Designing a minibinder for the phycocyanobilin lyase alpha subunit

How can a small protein cover a surface where aromatic rings lie among charged side chains? Burying the rings is generally favorable, but taking water away from a charge is costly unless a partner replaces it. This is the problem posed by a largely helical site on the phycocyanobilin lyase alpha subunit from Gloeobacterales.

The target sequence is: MSTTEDTAVERALVEFARAGAPAELLAIVRTIAAAGDPRGTEPLIRALTFNDAAFHDLAIDGLTAIGEPAVEPLLASLDGMDYGARYRALRALVAIGDPRARPAYEYWLGADIIPGVRCICVKGLARFPDTEPLLLKALEDKVWVVRYYAIQMLFERGLTPFTHAALEALATDPERVVRLKLAQIFAQVSAGS

The starting design, an acidic minibinder of 63 residues, is: MEKISKKELVREALKALYGIDDDDDDDIDEAVDFFMNDGDSFFAEFFDDFLDDASDDLLSDDD

Predicted complex (target, then binder):
């Protein structure tokens, strides 16, 4: 009966509040994440902060399954998180795909923060049609990993003559990995024309 | 088309994320092993996503 599953998630929510220690919590979080119930939003956001990777994909998948109701709580949590939890919260927001997250992607891309957080923000922004100037700015990032992400996102959107020219300007990028990516992209474009 | 091994890509990304110079190769190899197996999960999680987003066409089979 469906009421048996409601009872299981209600028990898991109570047990989450009581348990406290991450080592006791994995089965509890799995139950909450599987339910897709908006009442699981706060526990799943908290699970993003745990020091055990076993929780993180469960929490992201659970928040993604909750969807729209998780968006405002996720956004409200970003300022208080360390960089790892913030990265995971932004991953969840990108997976949910709600346009209300766009200001957060713009903000954290611009903050002087860990490059991995900047990368997920580039990925989030790439989903919006009018963010090409922000992706082009990311091509100038100090860290090659961010530049590489921006290259990939611009390519996936479909290159225009303008963005193709912007990528050609990176052919002399100091980082070998960036140059390899560009050569690969340009070989594909030439083969497809 | 020229490719790069997964291990080399992870190594180069780790250097960029932690600001580590090329001159510390043994330290970098230890750091890669630590962060992929025993350390804070952020780098492993980020790099799994990075590999998924970065296209398998760049990676060689020589892992």
């Amino acid at each position: 009966m469906s009421t048996t599953e409601d009872t299981a998630v209600e028990r898991a929510l109570v047990e989450f509040a009581r348990a406290g220690a991450p080592a006791e919590l994995l089965a509890i979080v799995r139950t909450i994440a599987a339910a897709g119930d908006p009442r699981g939003t706060e526990p799943l956001i908290r699970a993003l902060t745990f020091n055990d990777a076993a929780f993180h994909d469960l929490a992201i998948d659970g928040l993604t399954a909750i969807g729209e109701p998780a968006v405002e709580p996720l956004l409200a949590s970003l300022d208080g998180m360390d960089y790892g939890a913030r990265y995971r919260a932004l991953r969840a927001l990108v997976a949910i795909g709600d346009p209300r997250a766009r200001p957060a992607y713009e903000y954290w891309l611009g903050a002087d923060i860990i490059p991995g957080v900047r990368c997920i923000c580039v990925k989030g922004l790439a989903r919006f049609p009018d963010t090409e100037p922000l992706l082009l700015k990311a091509l100038e990032d100090k860290v090659w990993v961010v530049r590489y992400y921006a290259i990939q996102m611009l390519f996936e959107r479909g290159l225009t003559p303008f963005t193709h020219a912007a990528l050609e300007a990176l052919a002399t990028d100091p980082e070998r990995v960036v140059r390899l990516k560009l050569a690969q992209i340009f070989a594909q474009v030439s083969a497809g024309s | 088309m020229e490719k790069i091994s997964k291990k080399e890509l992870v190594r180069e990304a780790l250097k960029a994320l932690y600001g580590i110079d090329d001159d510390d190769d043994d330290d970098i190899d230890e750091a890669v092993d630590f962060f992929m197996n025993d350390g804070d999960s952020f780098f492993a999680e980020f790099f799994d996503d990075f590999l998924d987003d970065a296209s398998d066409d760049l990676l060689s089979d020589d892992d």

Nothing here is measured, and all structures and outcomes come from a prediction model. The binder initially meets the target through its first and third helices and several loop residues. A script chooses the mutations, always in the binder, and each mutant is built from and compared with the running best.

What happens with Gly39Pro in a loop and Phe42Tyr in helix 3? Predicted binding is essentially unchanged, and neither is kept. Tyr42 preserves the ring's contacts with target Tyr83, Gly84, Tyr87 and Ile114 and adds a hydrogen bond to the backbone of target Gly116. Pro39 makes a backbone hydrogen bond with target Ala53, but binder Ser41 lets go of target Ala53 and His56, so gains and losses may cancel.

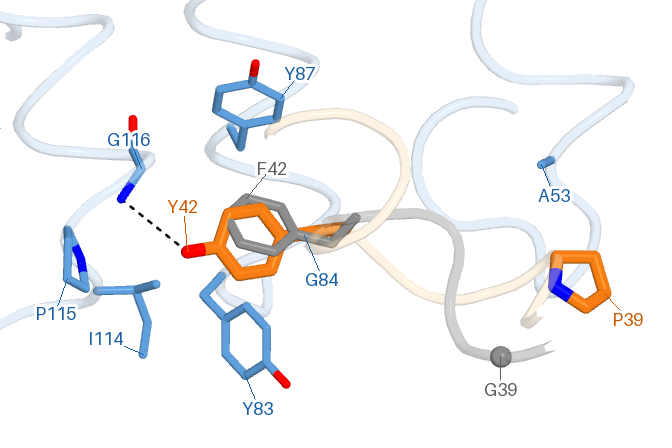
Phe42Tyr and Gly39Pro beside target Ala53, Tyr83, Tyr87 and Gly116, with old side chains gray, new ones orange and target residues blue. Each close-up shows one of several predicted models, with close polar atoms joined by dashes; the text follows the consensus of the predictions, so the two can differ.

How do Met1Gly, Glu12Val, Phe46Tyr and Asp57Thr fare together? The mutant ranks far lower and is dropped. The model cannot place it reliably, so its contacts are unknown. Binder Phe46 normally sits among target Tyr87, Gly116, Cys119, Val145 and Tyr149, where an added hydroxyl might fit poorly, but the other three mutations also alter interface residues.

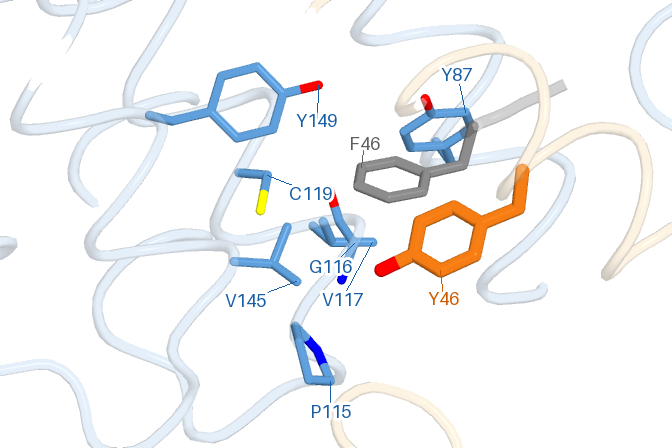
Phe46Tyr among target Tyr87, Gly116, Cys119, Val145 and Tyr149.

What about Ile4Val, Asp40Lys, Phe42Leu and Asp53Gly? By the model, this mutant is much less likely to bind, and it is discarded. No dependable pose emerges. It removes both the ring at binder position 42 and the carboxylate with which Asp53 engages target Lys123 and Tyr149, and either loss could matter.

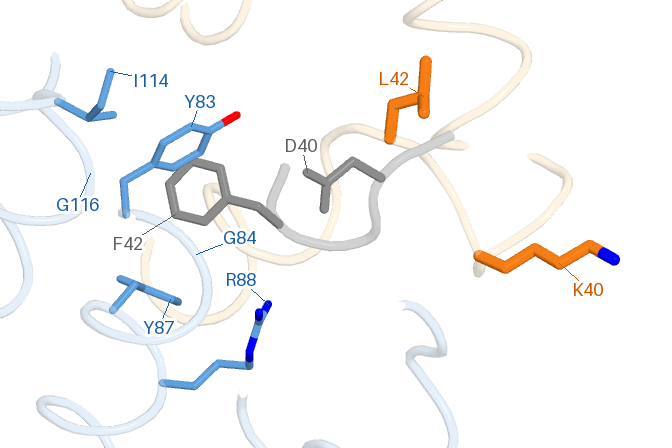
Phe42Leu and Asp40Lys, laid onto the earlier design's pose, near target Tyr83, Tyr87 and Arg88.

What comes of Glu12Arg, Met36Asp, Phe42Tyr and Phe43Glu? Predicted affinity increases, and all four enter the running best. In helix 1, Glu12 lies close to the like charge of target Glu175, whereas Arg12 forms a salt bridge with it and rests on target Trp144, though near the positive target Arg176. Tyr42 again bonds to target Gly116, Glu43 gains a hydrogen bond to target Tyr83, and Asp36 makes no lasting contact. The charge reversal is a plausible contributor, but it is not tested alone.

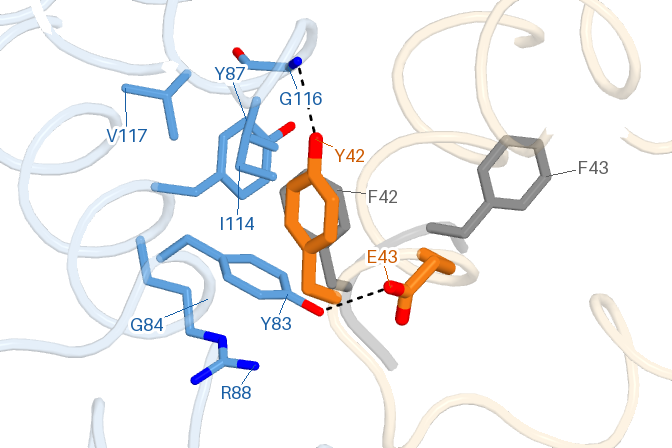
Phe42Tyr and Phe43Glu beside target Tyr83, Tyr87 and Gly116.

How does the design respond to the loop mutations Asp40Gly and Ser55Pro? Predicted binding is reduced, so the pair is set aside. Gly40 gives up the aspartate's hydrogen bond to the backbone of target Ala53, and Pro55 only grazes the target. Binder Glu43 also loses its bond to target Tyr83. Both mutations change backbone flexibility, and the contacts do not single out a cause.

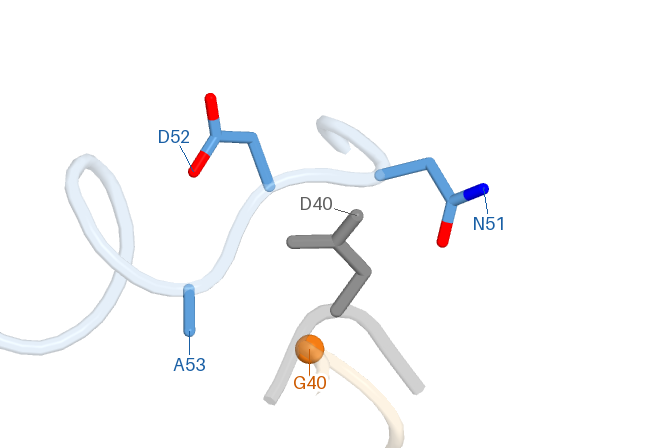
Asp40Gly next to target Asn51, Asp52 and Ala53.

What is the effect of Arg12Asn, Phe50Ile, Asp53Glu and Asp56Tyr? The set is computed to be highly unfavorable and is not kept. Its placement on the target is uncertain. Asn12 cannot form the salt bridge to target Glu175, and Ile50 lacks the ring that lies against target Trp144, Val145, Tyr148 and Tyr149. Glu53 keeps its charge but has a longer reach. Any of these could contribute.

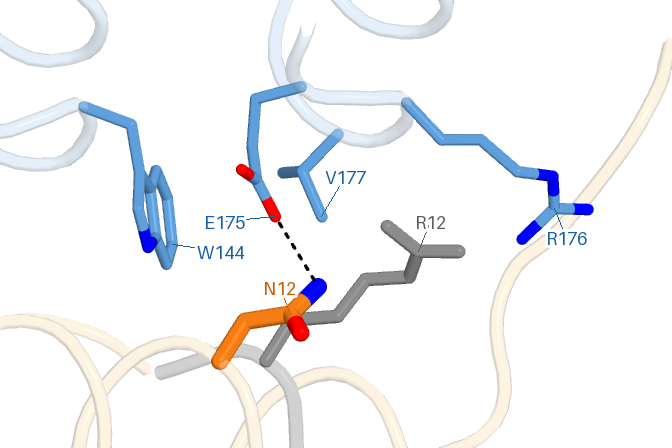
Arg12Asn beside target Trp144, Glu175, Arg176 and Val177.

Where does a mutant with Leu9Val, Gly39Met and Asp53Ile rank? It ranks lower, and the running best stands. Ile53 in helix 3 touches target Tyr148, Tyr149 and Gln152 but cannot make the aspartate's polar bonds to target Lys123 and Tyr149. Binder Asp49 takes those over while losing its bond to target Tyr87. The shorter Val9 hardly reaches target Val177, so both helices may pay a price.

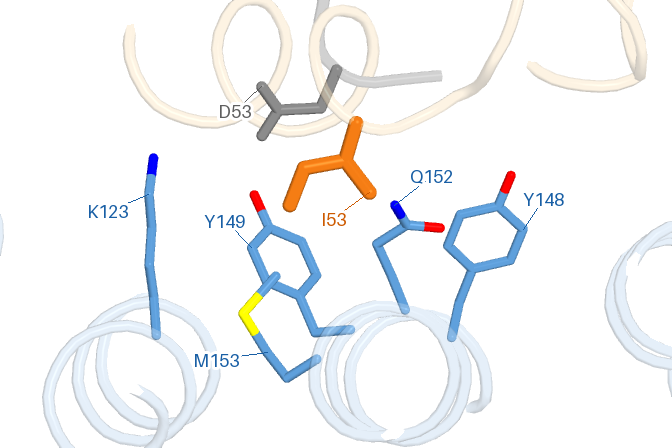
Asp53Ile near target Lys123, Tyr148, Tyr149 and Gln152.

What do Gly39Pro and Asp48Asn do? Predicted binding is improved, and both are carried forward. Their own contacts do not explain it: Pro39 brushes target Ala53 as glycine does, and position 48 in helix 3 has no stable partner before or after. Binder Glu45 trades a hydrogen bond to target His56 for contact with target Tyr87 and a salt bridge with target Arg91. A stiffer loop or less crowding of negative charge might help.

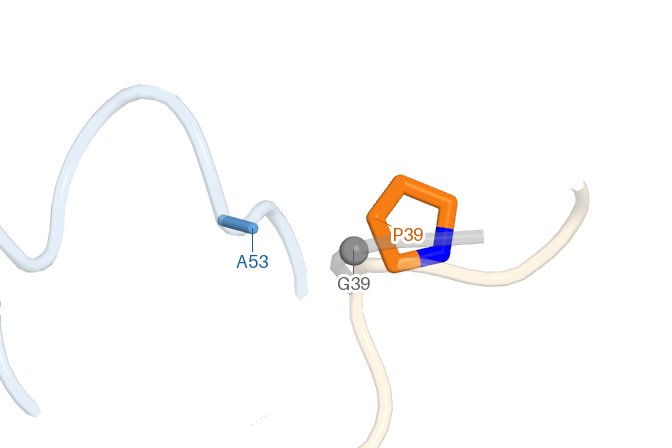
Gly39Pro beside target Ala53.

And Phe50Met together with Asp57Asn? Predicted affinity decreases sharply, and the mutant is dropped. Met50 in helix 3 still reaches target Trp144, Val145 and Tyr149 but misses Tyr148. Asn57 loses the aspartate's hydrogen bond to that same tyrosine and its salt bridge with target Lys181. A flexible chain probably replaces a flat ring poorly in this aromatic patch, although the two effects cannot be separated.

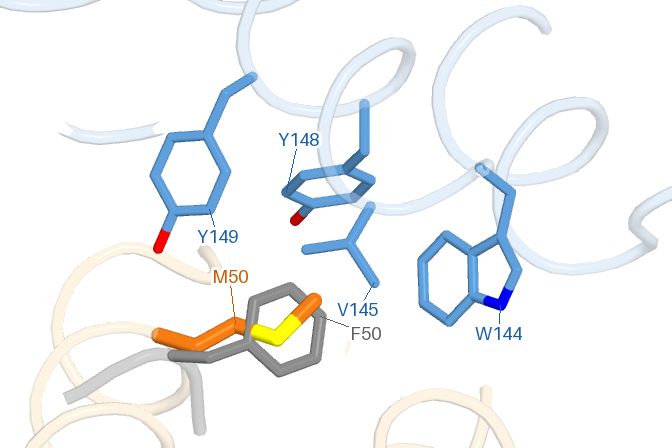
Phe50Met against target Trp144, Val145, Tyr148 and Tyr149.

What follows from Asp40Arg, Phe46Asn and Ala54Phe? The mutant ranks about level with the running best, which stays. Of the partners of Phe46, Asn46 retains only target Tyr87. Meanwhile, Arg40 removes a like-charge pairing with target Asp52, and Phe54 settles against target Tyr148 and Val177, where alanine offers little. These gains may offset the lost ring.

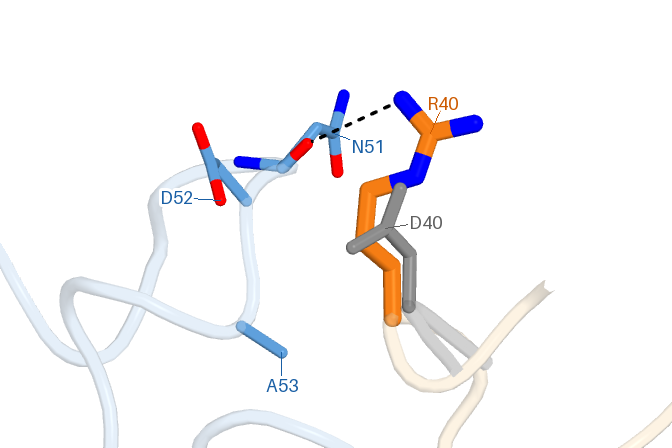
Asp40Arg next to target Asn51, Asp52 and Ala53.

How do Tyr42Lys and Glu45Tyr, both in helix 3, turn out? The pair is computed to be unfavorable and is left behind. Lys42 touches only target Tyr83, while Tyr45 takes up much of the vacated surface. However, the hydrogen bond to target Gly116 is gone, as are the salt bridges from Glu45 to target Arg88 and Arg91. Relocating the ring apparently does not make up for them.

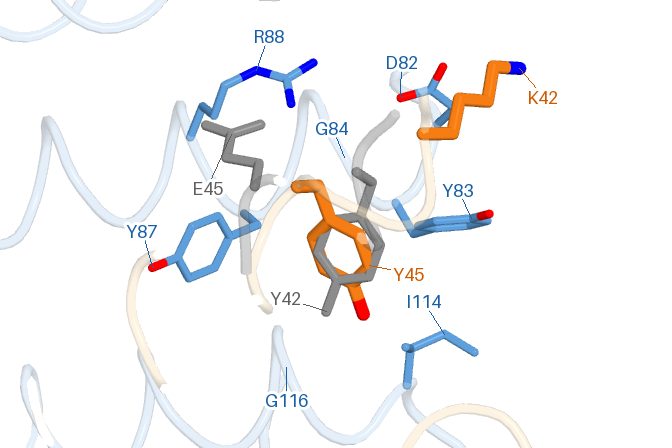
Glu45Tyr and Tyr42Lys among target Tyr83, Tyr87, Arg88 and Gly116.

What happens with Arg12Lys and Tyr42Phe? The model finds this mutant less likely to bind, and it is not adopted. Lys12 keeps the salt bridge to target Glu175 but no longer lies against target Arg176 and Val177. Phe42 keeps the ring packing but has no hydroxyl for target Gly116. This suggests that arginine's larger head group, tyrosine's hydroxyl or both are useful here.

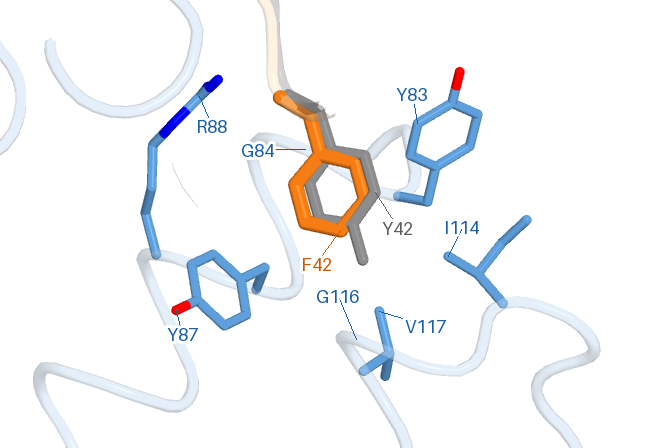
Tyr42Phe beside target Tyr83, Tyr87, Ile114 and Gly116.

What about Glu2Ser, Leu17Ala, Glu43Leu and Asp53Met? Predicted binding is greatly reduced, and none is retained. With no trustworthy pose, only the old contacts offer clues. The three replaced acids make polar bonds to target Arg176, Tyr83, Lys123 and Tyr149, and binder Leu17 covers target Pro115 and Val145. The damage may therefore be spread across the interface.

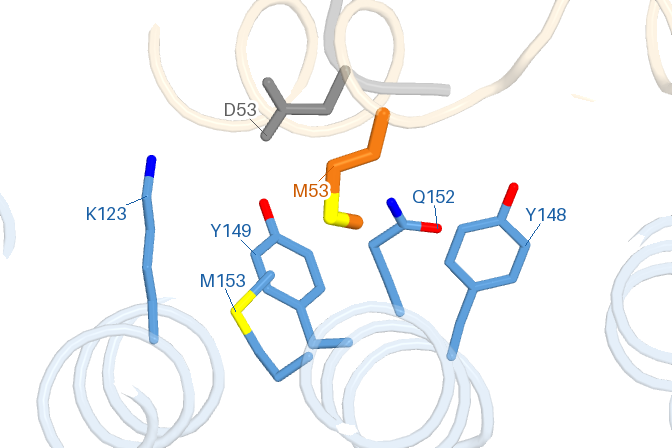
Asp53Met near target Lys123, Tyr148 and Tyr149.

How do the loop mutations Asp38Asn and Ala54Val fare? This mutant ranks higher and becomes the running best. The contacts give no clear reason, since position 38 still has no steady partner and Val54, like alanine, only skims target Tyr148. Elsewhere, binder Met1 and Leu58 gain packing on target Ala187 and Gln184 respectively, while binder Asp57 loses its bonds to target Tyr148 and Lys181.

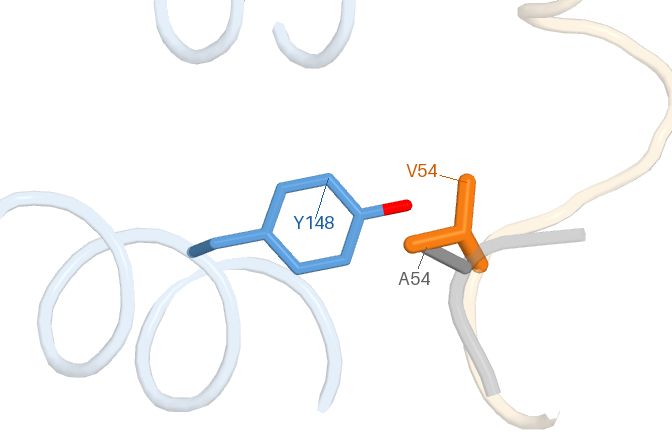
Ala54Val beside target Tyr148.

What is the result of Val10Lys, Ala13Ile and Ser55Pro? The combination is computed to be favorable, and all three are kept. In helix 1, Ile13 offers target Trp144 a larger nonpolar side chain than alanine does, while Lys10 has no regular contact. Pro55 rests on target Gln184, which serine only brushes. Better packing or a more rigid loop could be responsible, but no single mutation can claim the gain.

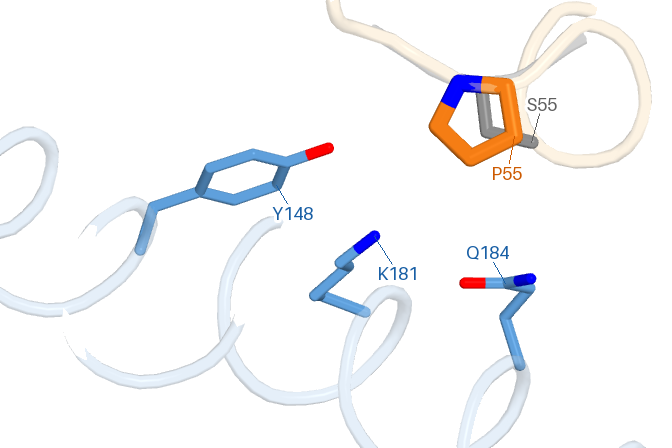
Ser55Pro near target Tyr148, Lys181 and Gln184.

What do Ala31Leu in helix 2 and Asp40Gly in a loop bring? Predicted affinity stays about the same, and so the running best remains. Neither residue at position 31 engages the target. Gly40 exchanges the aspartate's contacts with target Asp52 and Ala53 for a backbone hydrogen bond to target Arg88, which may be an even trade.

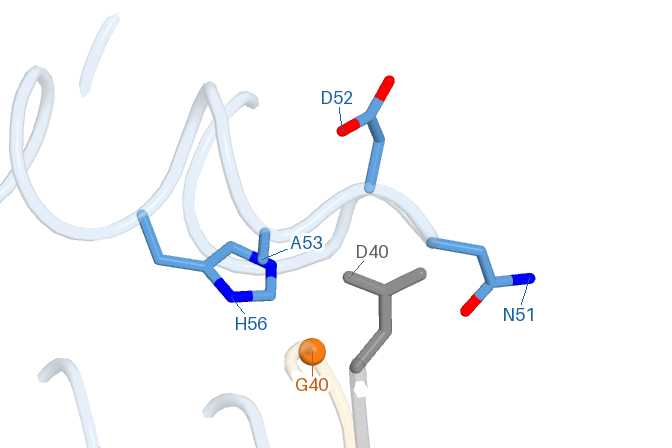
Asp40Gly with target Asn51, Asp52, Ala53 and His56.

Where do Leu17Ser, Tyr42Ala and Phe46His leave the design? It ranks much lower, and the mutations are discarded. Ser17 loses hold of target Pro115, and Ala42 scarcely reaches the surface that tyrosine covers. His46 keeps target Tyr87 and Gly116 but not Cys119, Val145 or Tyr149. Giving up nonpolar packing in three places at once is the likely cause.

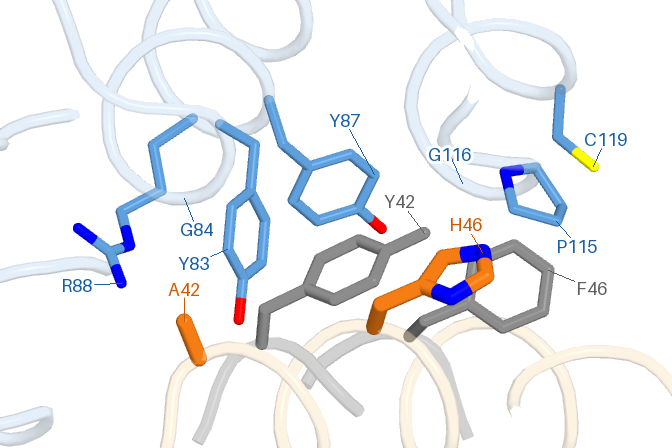
Phe46His and Tyr42Ala among target Tyr83, Tyr87, Gly116 and Cys119.

What comes of Lys7Arg, Asp40Gly and Asp57Ser? Predicted binding is effectively unchanged, and the mutant is not taken up. Position 7 in helix 1 has no stable contact either way, Gly40 again bonds through its backbone to target Arg88, and position 57 only grazes target Gln184 with either side chain. These positions seem tolerant in this setting.

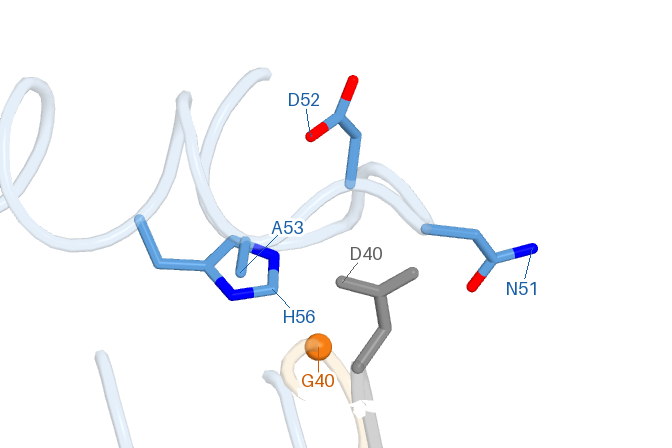
Asp40Gly beside target Asp52, Ala53 and His56.

The best design overall carries Val10Lys, Glu12Arg, Ala13Ile, Met36Asp, Asp38Asn, Gly39Pro, Phe42Tyr, Phe43Glu, Asp48Asn, Ala54Val and Ser55Pro. It ranks far higher than the start, and its interface is predicted with confidence.

Its sequence is: MEKISKKELKRRILKALYGIDDDDDDDIDEAVDFFDNNPDSYEAEFFNDFLDDVPDDLLSDDD

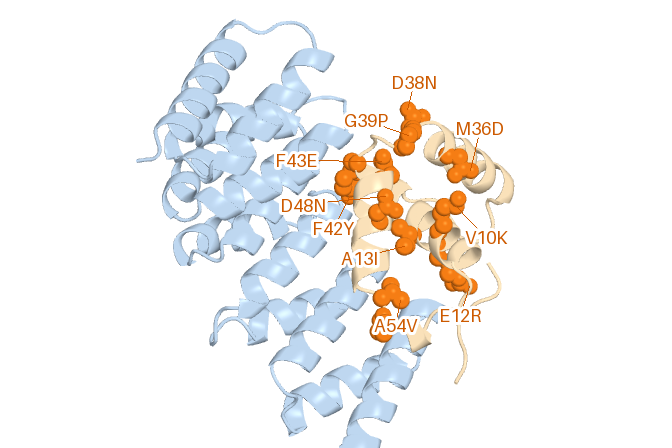
The whole final complex, with the target pale blue, the binder pale orange and side chains that differ from the start as orange spheres.

So what does this target want from a binder? The predictions favor a helix with a row of aromatic rings bordered by acids. Binder Tyr42 lies on target Tyr83, Tyr87 and Ile114 and bonds to the backbone of target Gly116. Binder Phe46 reaches target Cys119 and Val145, and binder Phe50 meets target Trp144, Tyr148 and Tyr149. Alongside them, binder Glu45, Asp49 and Asp53 pair with target Arg88, Arg91 and Lys123 respectively.

On helix 1, the model favors arginine at position 12, opposite target Glu175, with nonpolar side chains at 9, 13 and 17 against target Val177, Trp144 and Pro115. Loop prolines at binder positions 39 and 55, and asparagine in place of the unpaired acids at 38 and 48, appear in higher-ranking mutants, although their individual value is unresolved.

The predictions argue against replacing binder Phe50 or Asp53, or removing the ring at position 42. Every mutant that does so ranks lower, though always in company with other mutations. Replacing binder Phe46 is also risky, and is tolerated only in a mutant that gains contacts elsewhere. Binder position 40 looks more forgiving, since arginine and glycine each appear there in mutants with little change in predicted binding.